Student: The target is an RNA polymerase sigma-70 factor from Cytophagales, possibly just one domain of it: MKPIDDNALYEKVKNGDLAAYEQIFKFHYPGISRYAASIVRDLTIGEEIAQEVLMYIWEKRHQINLNTSLKAYIYSSVKNKCINYIKLELPKLQSTTDLEQISSFTSSGMTTDDTELLKKKIQYAIDQLPEKCRNIFVLSRYGGLTYAEIAEDLEISVKTVENQMSIALKKLKESLSEELKEYRIK

The starting nanobody, numbered sequentially rather than by an antibody scheme, is: EVQLVESGGGVVQPGRSLRLSCAASGFTYSDYVMHWVRQAPGKGLEWIGNIFISLLIKYNPSLKSLVTISRDDSTNTLYLQMNSLRAEDTAIYYCARSPLRYFFRPGNLGLLDYWGKGTLVTVSS

A model of the two together, with the target as the first chain:
């Protein structure tokens, strides 16, 4: 819809063009916020990580040399901050409440949007994926990175990215088989 | 030399609006987060909010409905719009700055590395 030329805008940002920076921010923030939130499993922390990465781009605009697309740089930076958060700032997981929270959203006597419930079931299935294929799936599906960009970011072959995506999709199909059967997707 | 100069204070009736300005000089304005802080008579410092760009503004939740923060980087000016003023809003209002990396630590006033001298707002009937 509104594709932007990241590299052209970033050249303007390097010269202090704040309006170009705001365009980059507007375009990328929704996707990287959701990406970060899915990794750290916390919307507020995910939003803060996304904002921090985008602010760093402005703060260090004179020092950053892009070897890859700006999009790939942003998503790699978000991923690295999410990993650091999990390792250093979240020393214990409160994992048992996720399923209970999902079921509480469908409280009796209140009609929740069936689309919202399906989205939560899909997100739960993604969260249960093995880490390697989950990270690749999230980079592709939410990050919008090509398999070549993912391969470069993770320092693996494109064939490995393809294989991990196949594993992720197979596991998701298995996890969501009842929901898919209910919707009669054939 | 870094300077932050607040203006627009004065006496205003309850229910009215007031716009404060802060003129900044001596530093690269777009590289800093700008803040408003106030101090009511006999009270401690109360952080009002901060701003980097129009898309990145944070407010003290207790003041969010009263105030709007904006900035104009072409004139190096920070603004505070206050609406529906009450007597309890009587305070000295300070403009301050912090490095960009502290945008997400807005309640830590020790991270504000330069402050203006403040402008007095008196809300009285």
């Amino acid at each position: 819809m509104k594709p932007i030329d990241d590299n052209a805008l970033y050249e303007k940002v390097k010269n202090g063009d704040l309006a170009a920076y705001e365009q980059i921010f507007k375009f990328h923030y929704p996707g990287i916020s959701r990406y970060a939130a899915s990794i750290v499993r916390d919307l507020t922390i995910g939003e803060e990580i996304a904002q921090e990465v985008l602010m760093y781009i402005w703060e260090k605009r004179h020092q950053i040399n892009l070897n890859t697309s700006l999009k790939a740089y942003i998503y790699s930076s978000v991923k690295n901050k999410c990993i650091n958060y999990i390792k250093l700032e979240l020393p214990k997981l409160q994992s048992t409440t996720d399923l209970e929270q999902i079921s509480s959203f469908t409280s009796s006597g209140m009609t929740t949007d069936d689309t919202e419930l399906l989205k939560k079931k899909i997100q739960y299935a993604i969260d249960q994926l093995p880490e390697k294929c989950r990270n690749i799936f999230v980079l592709s599906r939410y990050g919008g990175l090509t398999y070549a960009e993912i391969a470069e970011d993770l320092e693996i072959s494109v064939k490995t990215v393809e294989n991990q995506m196949s594993i992720a999709l197979k596991k998701l199909k298995e996890s969501l088989s009842e929901e898919l059967k209910e919707y009669r997707i054939k | 030399e870094v300077q932050l100069v607040e203006s627009g204070g004065g006496v205003v009736q309850p229910g009215r609006s007031l716009r404060l300005s802060c003129a900044a000089s001596g530093f690269t304005y777009s590289d800093y987060v700008m803040h408003w802080v106030r101090q009511a008579p006999g009270k401690g410092l109360e952080w009002i909010g901060n701003i980097f760009i129009s898309l990145l503004i944070k407010y003290n939740p207790s003041l969010k409905s009263l105030v709007t923060i904006s900035r104009d980087d072409s004139t190096n000016t920070l603004y505070l719009q206050m609406n529906s003023l009450r007597a309890e809003d009587t305070a000295i209002y300070y403009c301050a700055r912090s490095p960009l990396r502290y945008f997400f630590r807005p309640g830590n006033l020790g991270l504000l590395d330069y402050w203006g001298k403040g402008t007095l707002v008196t809300v009285s009937s």

How does it sit?

Tutor: All structures and outcomes here are computed, with no experiment behind them. The nanobody lies against the target's helices, its CDR2 covering a hydrophobic patch of Tyr21, Phe25, Met55 and Trp58. CDR3 meets the largely acidic target stretch from Glu48 to Glu59, and CDR1's Asp31 forms a salt bridge with target Arg61. Each mutant carries swaps in the binder and is compared with the template, the best design so far.

Student: Ser30 makes a backbone hydrogen bond to target Trp58, and Ile53 rests on target Tyr21 and Phe25. With Ser30Leu + Ile53Glu, should we expect improvement?

Tutor: No, expect a steep decline, with no reliable placement on the target. Burying a charge among aromatic rings is a plausible cause, though the swaps aren't separated.

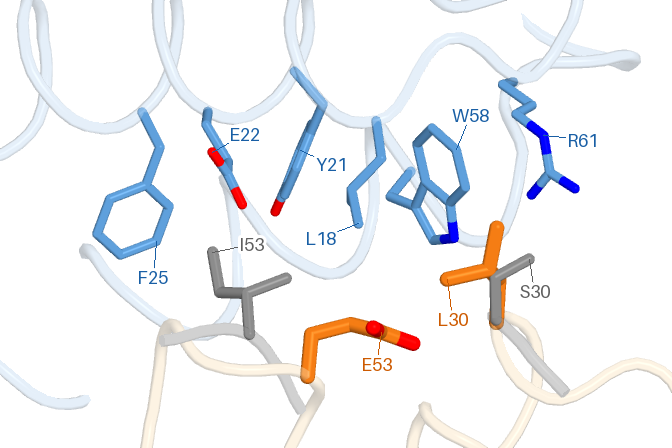
Ser30Leu + Ile53Glu near target Tyr21, Phe25 and Trp58, with old side chains gray, new ones orange and target residues blue. Only one of the repeated predictions is pictured each time, with dashes for its possible hydrogen bonds; the discussion ignores those that don't recur across predictions.

Student: Val33 in CDR1 just grazes target Met55. Does Val33Tyr cost us any binding?

Tutor: Yes, predicted binding falls. Tyrosine settles on Met55 and polar links appear elsewhere, but binder Phe103 leaves Met55, while Phe104 loses target Glu48 and Gln51. The larger ring may crowd CDR3 aside.

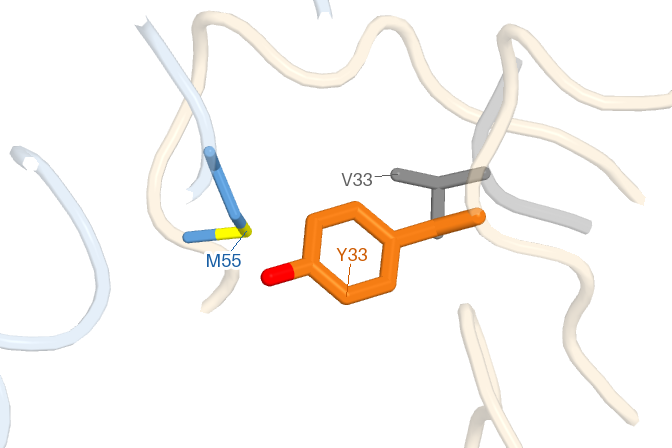
Val33Tyr beside target Met55.

Student: Leu100 in CDR3 touches target Met55 and Glu59. Does Leu100Lys make the binder stickier?

Tutor: No, it is predicted to be far less sticky, and its position becomes uncertain. Despite the nearby glutamate, this spot seems to favor a hydrophobic side chain over a positive charge.

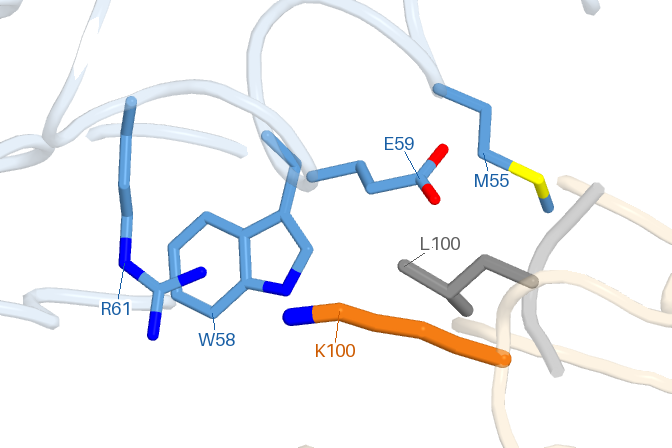
Leu100Lys with target Met55, Trp58, Glu59 and Arg61.

Student: Leu56 in CDR2 nestles among target Phe25, Gln51 and Met55. Would Leu56Gly bind any differently?

Tutor: Yes, much more weakly in the prediction, with no convincing bound arrangement. Glycine probably leaves a cavity and loosens the loop.

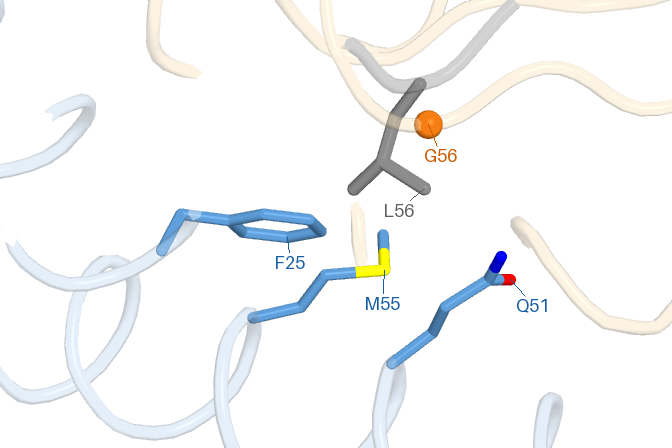
Leu56Gly with target Phe25, Gln51 and Met55.

Student: In CDR2, Phe52 contacts target Tyr21, Met55 and Trp58, while Ser54 brushes target Glu22. Should Phe52Tyr + Ser54Pro improve things?

Tutor: No, expect a large decline, without a trustworthy complex. The added hydroxyl may be costly to bury, or proline may distort the loop.

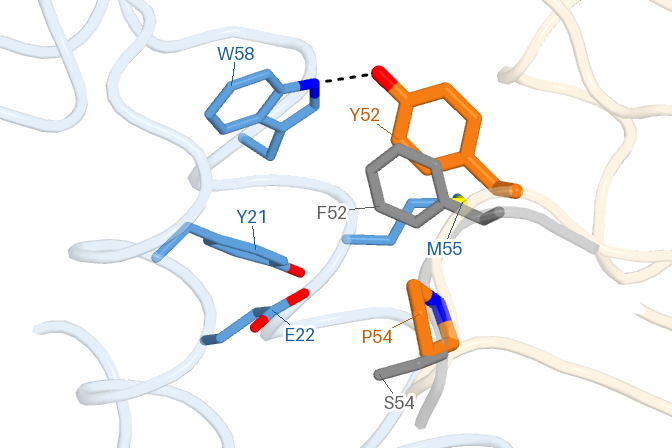
Phe52Tyr + Ser54Pro with target Tyr21, Glu22, Met55 and Trp58.

Student: Back to Ile53, on target Tyr21 and Phe25. Does Ile53Leu cost us anything?

Tutor: No, it gains predicted binding and becomes the template. Leucine keeps Tyr21 and trades Phe25 for target Leu18, while binder Leu55 spreads onto target Tyr21 and Glu22. Binder Leu100 loses target Met55. Branching farther from the backbone probably helps CDR2 settle.

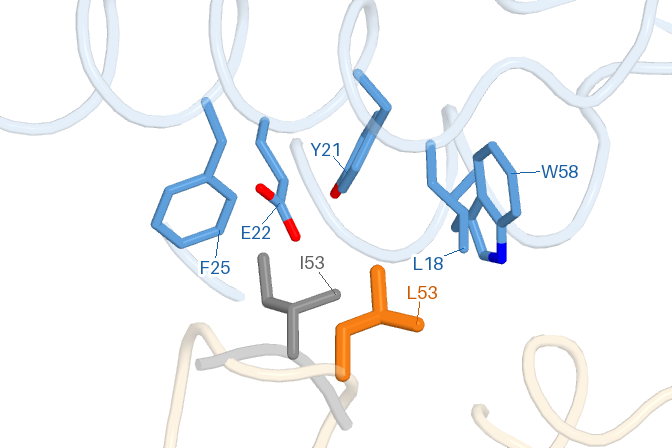
Ile53Leu with target Leu18, Tyr21 and Phe25.

Student: Leu100 now leans on target Glu59, and Phe104 in CDR3 covers target Glu48, Gln51, Glu52 and Met55. Is Leu100Lys + Phe104Arg stickier?

Tutor: No, expect it to be far less sticky, with no dependable placement. The lysine was already damaging alone, so this says little about arginine.

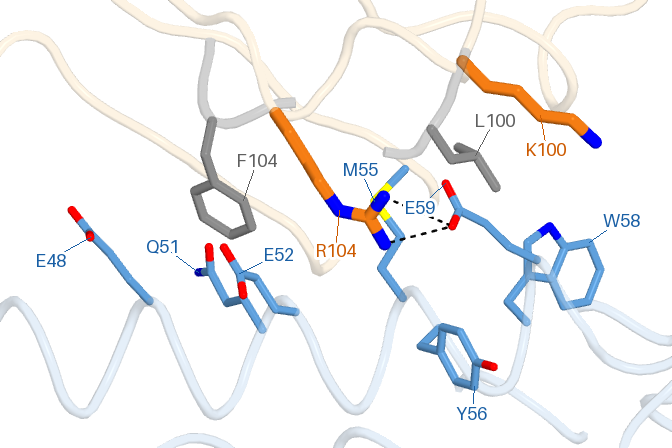
Leu100Lys + Phe104Arg with target Glu48, Glu52, Met55 and Glu59.

Student: Leu55 in CDR2 spans target Tyr21, Glu22, Phe25 and Lys26, and Phe104 still covers its patch. Would Leu55Phe + Phe104Gly bind differently?

Tutor: Yes, it is modelled as weaker. Phe55 keeps the same neighbors, but Gly104 makes no lasting contact, and framework Asp73 leaves target Leu18. Losing the ring at 104 may hurt, though either swap could be responsible.

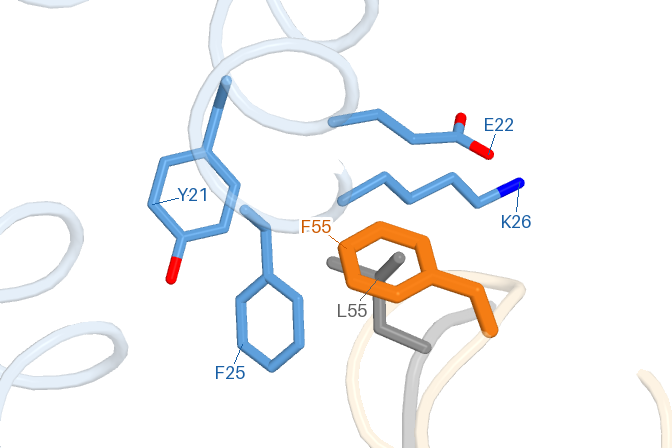
Leu55Phe with target Tyr21, Glu22, Phe25 and Lys26.

Student: Ser54 skims target Glu22, and CDR3's Arg101 hardly reaches target Glu59. If we introduce Ser54Tyr + Arg101Tyr, should the binder improve?

Tutor: No, expect a sharp decline. Tyr54 lies against Glu22 and hydrogen-bonds to it, Tyr101 finds no stable partner, and binder Asp73 loses target Leu18. Removing a positive charge near an acidic surface may matter, but the contacts don't explain so large a drop.

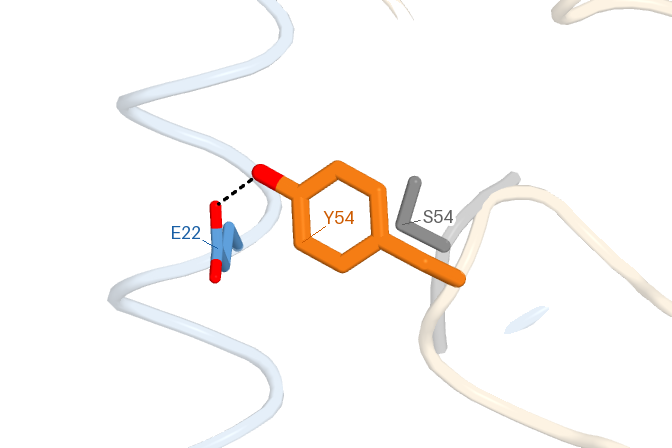
Ser54Tyr beside target Glu22.

Student: Leu55 still spans target Tyr21, Glu22, Phe25 and Lys26. Does Leu55Phe alone cost binding?

Tutor: Yes, the predicted loss is large. The ring keeps those partners except Lys26, and may be too bulky or rigid here. Oddly, the drop was smaller alongside Phe104Gly, so that earlier loss can't be pinned on glycine.

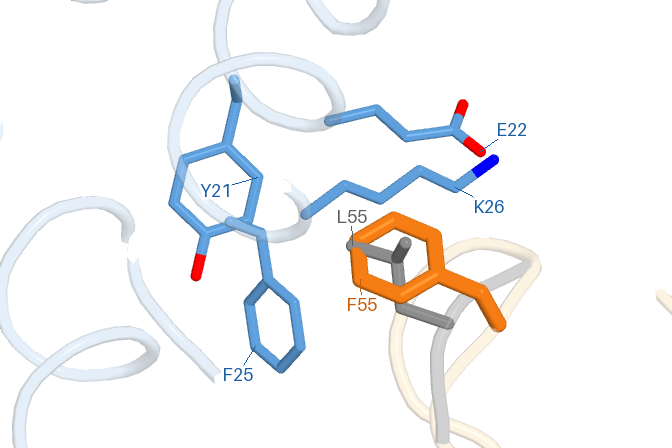
Leu55Phe among target Tyr21, Glu22, Phe25 and Lys26.

Student: Leu56 sits against target Phe25, Gln51 and Met55. Does Leu56Ile make the binder stickier?

Tutor: No, it is computed to be about equally sticky, so the template stays. Isoleucine keeps those contacts, while binder Lys58 gains a hydrogen bond to Gln51 and Leu55 loses target Lys26. Position 56 apparently tolerates another aliphatic shape.

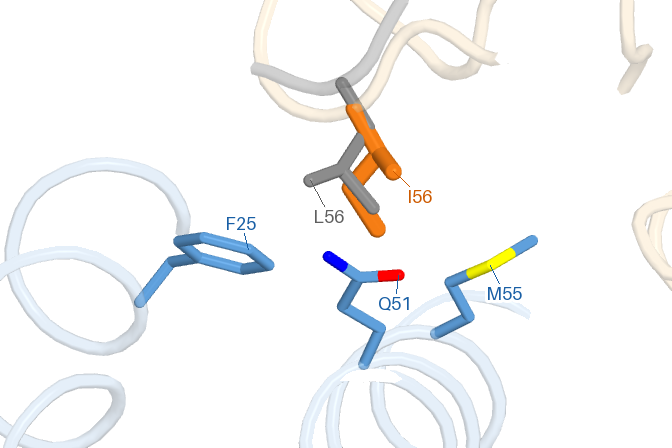
Leu56Ile with target Phe25, Gln51 and Met55.

Student: Ser30 now rests on target Trp58 as well as making its backbone hydrogen bond, and CDR3's Arg105 has no regular target partner. Would Ser30Val + Arg105Gln bind differently?

Tutor: Yes, more strongly by prediction, and both swaps enter the template. Val30 keeps serine's contacts, Gln105 stays free, and binder Leu53 now reaches Trp58. Valine may give that ring more hydrophobic surroundings, but neither swap can take sole credit.

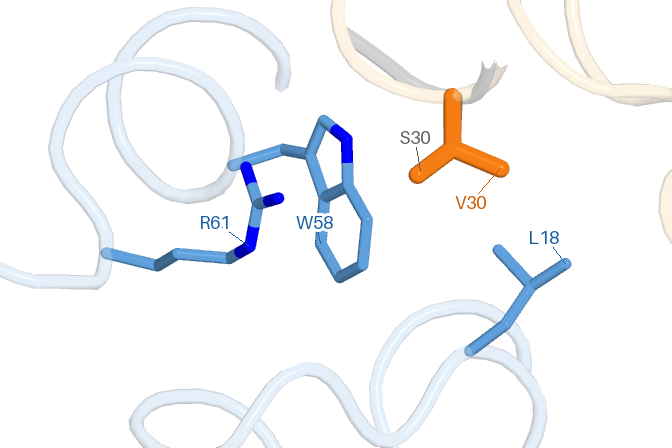
Ser30Val with target Leu18, Trp58 and Arg61.

Student: Leu53 touches target Leu18, Tyr21 and Trp58, and Leu55 target Tyr21, Glu22, Phe25 and Lys26. Should we expect a gain from Leu53Ile + Leu55Phe?

Tutor: No, expect a heavy loss. Ile53 retains only Tyr21, and Phe55 only Glu22 and Phe25. As the single swaps suggested, leucine's shape seems to fit both sites better.

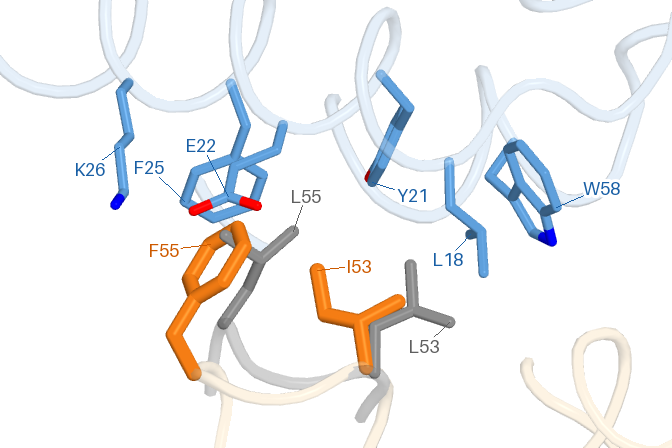
Leu53Ile + Leu55Phe with target Leu18, Tyr21, Glu22, Phe25, Lys26 and Trp58.

Student: Leu56 meets target Phe25, Gln51 and Met55, and Phe104 currently meets target Gln51, Glu52 and Met55. Does Leu56Val + Phe104His cost us anything?

Tutor: No, predicted binding rises, and this becomes the template. Both positions give up Met55. Val56 keeps Phe25 and Gln51, while His104 lies against target Glu48 and Glu52 and hydrogen-bonds to Gln51. A polar ring plausibly suits this acidic edge, though valine may contribute too.

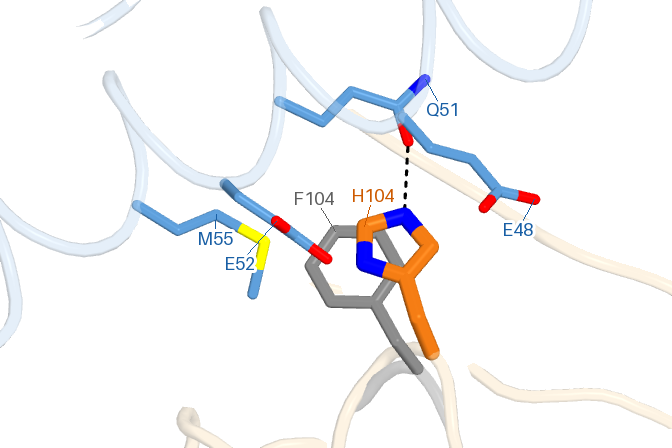
Phe104His with target Glu48, Gln51, Glu52 and Met55.

Student: Leu55 keeps target Tyr21, Glu22, Phe25 and Lys26, and Leu100 keeps target Glu59. Is Leu55Tyr + Leu100Asn stickier?

Tutor: No, it is modelled as far less sticky, and no clear binding mode emerges. Either swap could be at fault, since a ring at 55 and a polar residue at 100 have each fared badly before.

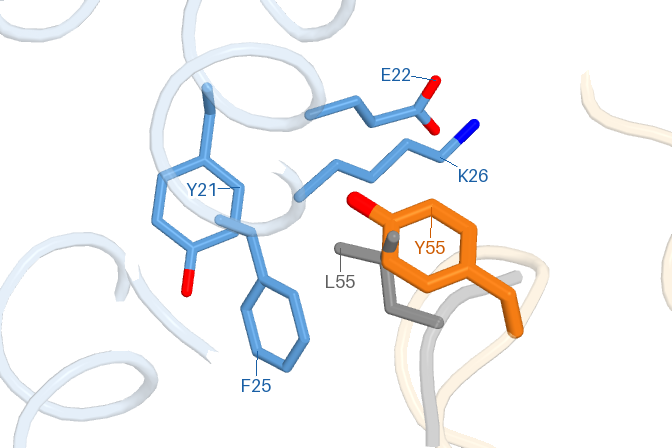
Leu55Tyr, laid onto the earlier design's pose, with target Tyr21, Glu22, Phe25 and Lys26.

Student: Phe103 in CDR3 rests on target Met55. Would Phe103Trp bind any differently?

Tutor: Yes, weaker binding is expected. Tryptophan keeps Met55 and adds packing and a hydrogen bond with target Gln51, but binder His104 loses its own bond to Gln51. Binder Leu53 also leaves target Trp58, and Lys58 loses a salt bridge to target Glu48. The bigger ring seems to gain contacts at its neighbors' expense.

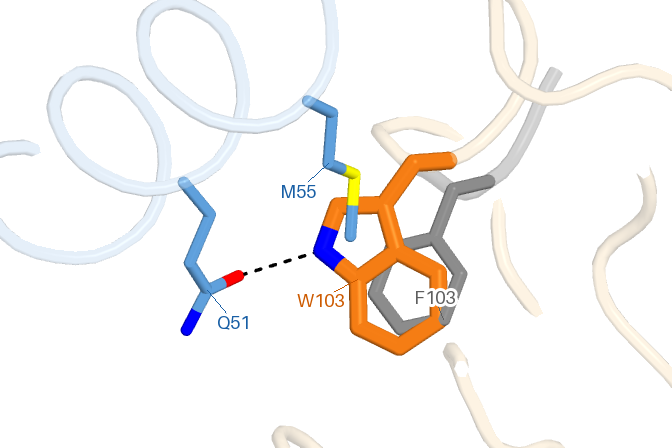
Phe103Trp with target Gln51 and Met55.

Student: Which design comes out best overall?

Tutor: The one carrying Ser30Val + Ile53Leu + Leu56Val + Phe104His + Arg105Gln. Its interface is confidently modelled and predicted to be far better than the starting one. Its sequence is: EVQLVESGGGVVQPGRSLRLSCAASGFTYVDYVMHWVRQAPGKGLEWIGNIFLSLVIKYNPSLKSLVTISRDDSTNTLYLQMNSLRAEDTAIYYCARSPLRYFHQPGNLGLLDYWGKGTLVTVSS

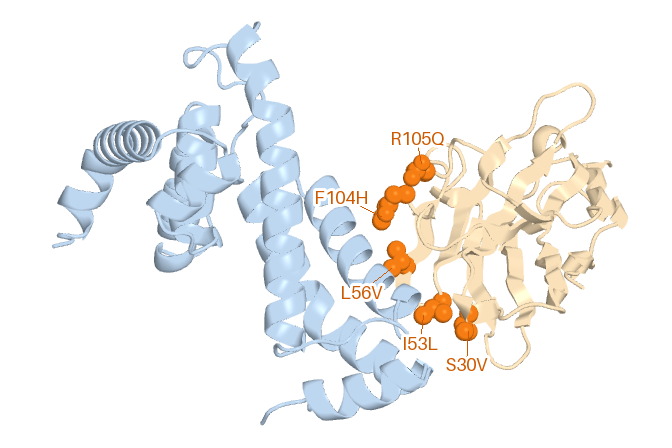
The final complex, with the target pale blue, the binder pale orange and side chains that differ from the start as orange spheres.

Student: So what does this target want from a binder?

Tutor: The predictions favor a closely fitted hydrophobic CDR2 on the target patch around Tyr21, Phe25 and Trp58: phenylalanine at 52, leucines at 53 and 55, and a branched aliphatic residue at 56. In CDR3 they favor Leu100 by target Glu59, Phe103 on target Met55 and, at least alongside Val56, histidine at 104 by target Gln51. Around the rim, binder Val30 holds target Trp58, while binder Asp31 and Lys58 pair with target Arg61 and Glu48.

They argue against tyrosine at binder position 33, an aromatic ring at 55, glycine at 56, lysine at 100 and tryptophan at 103, and less certainly against a charge at 53. Extra bulk or a new hydrogen bond is no guarantee of a predicted gain, so judge each swap by what happens across the whole interface.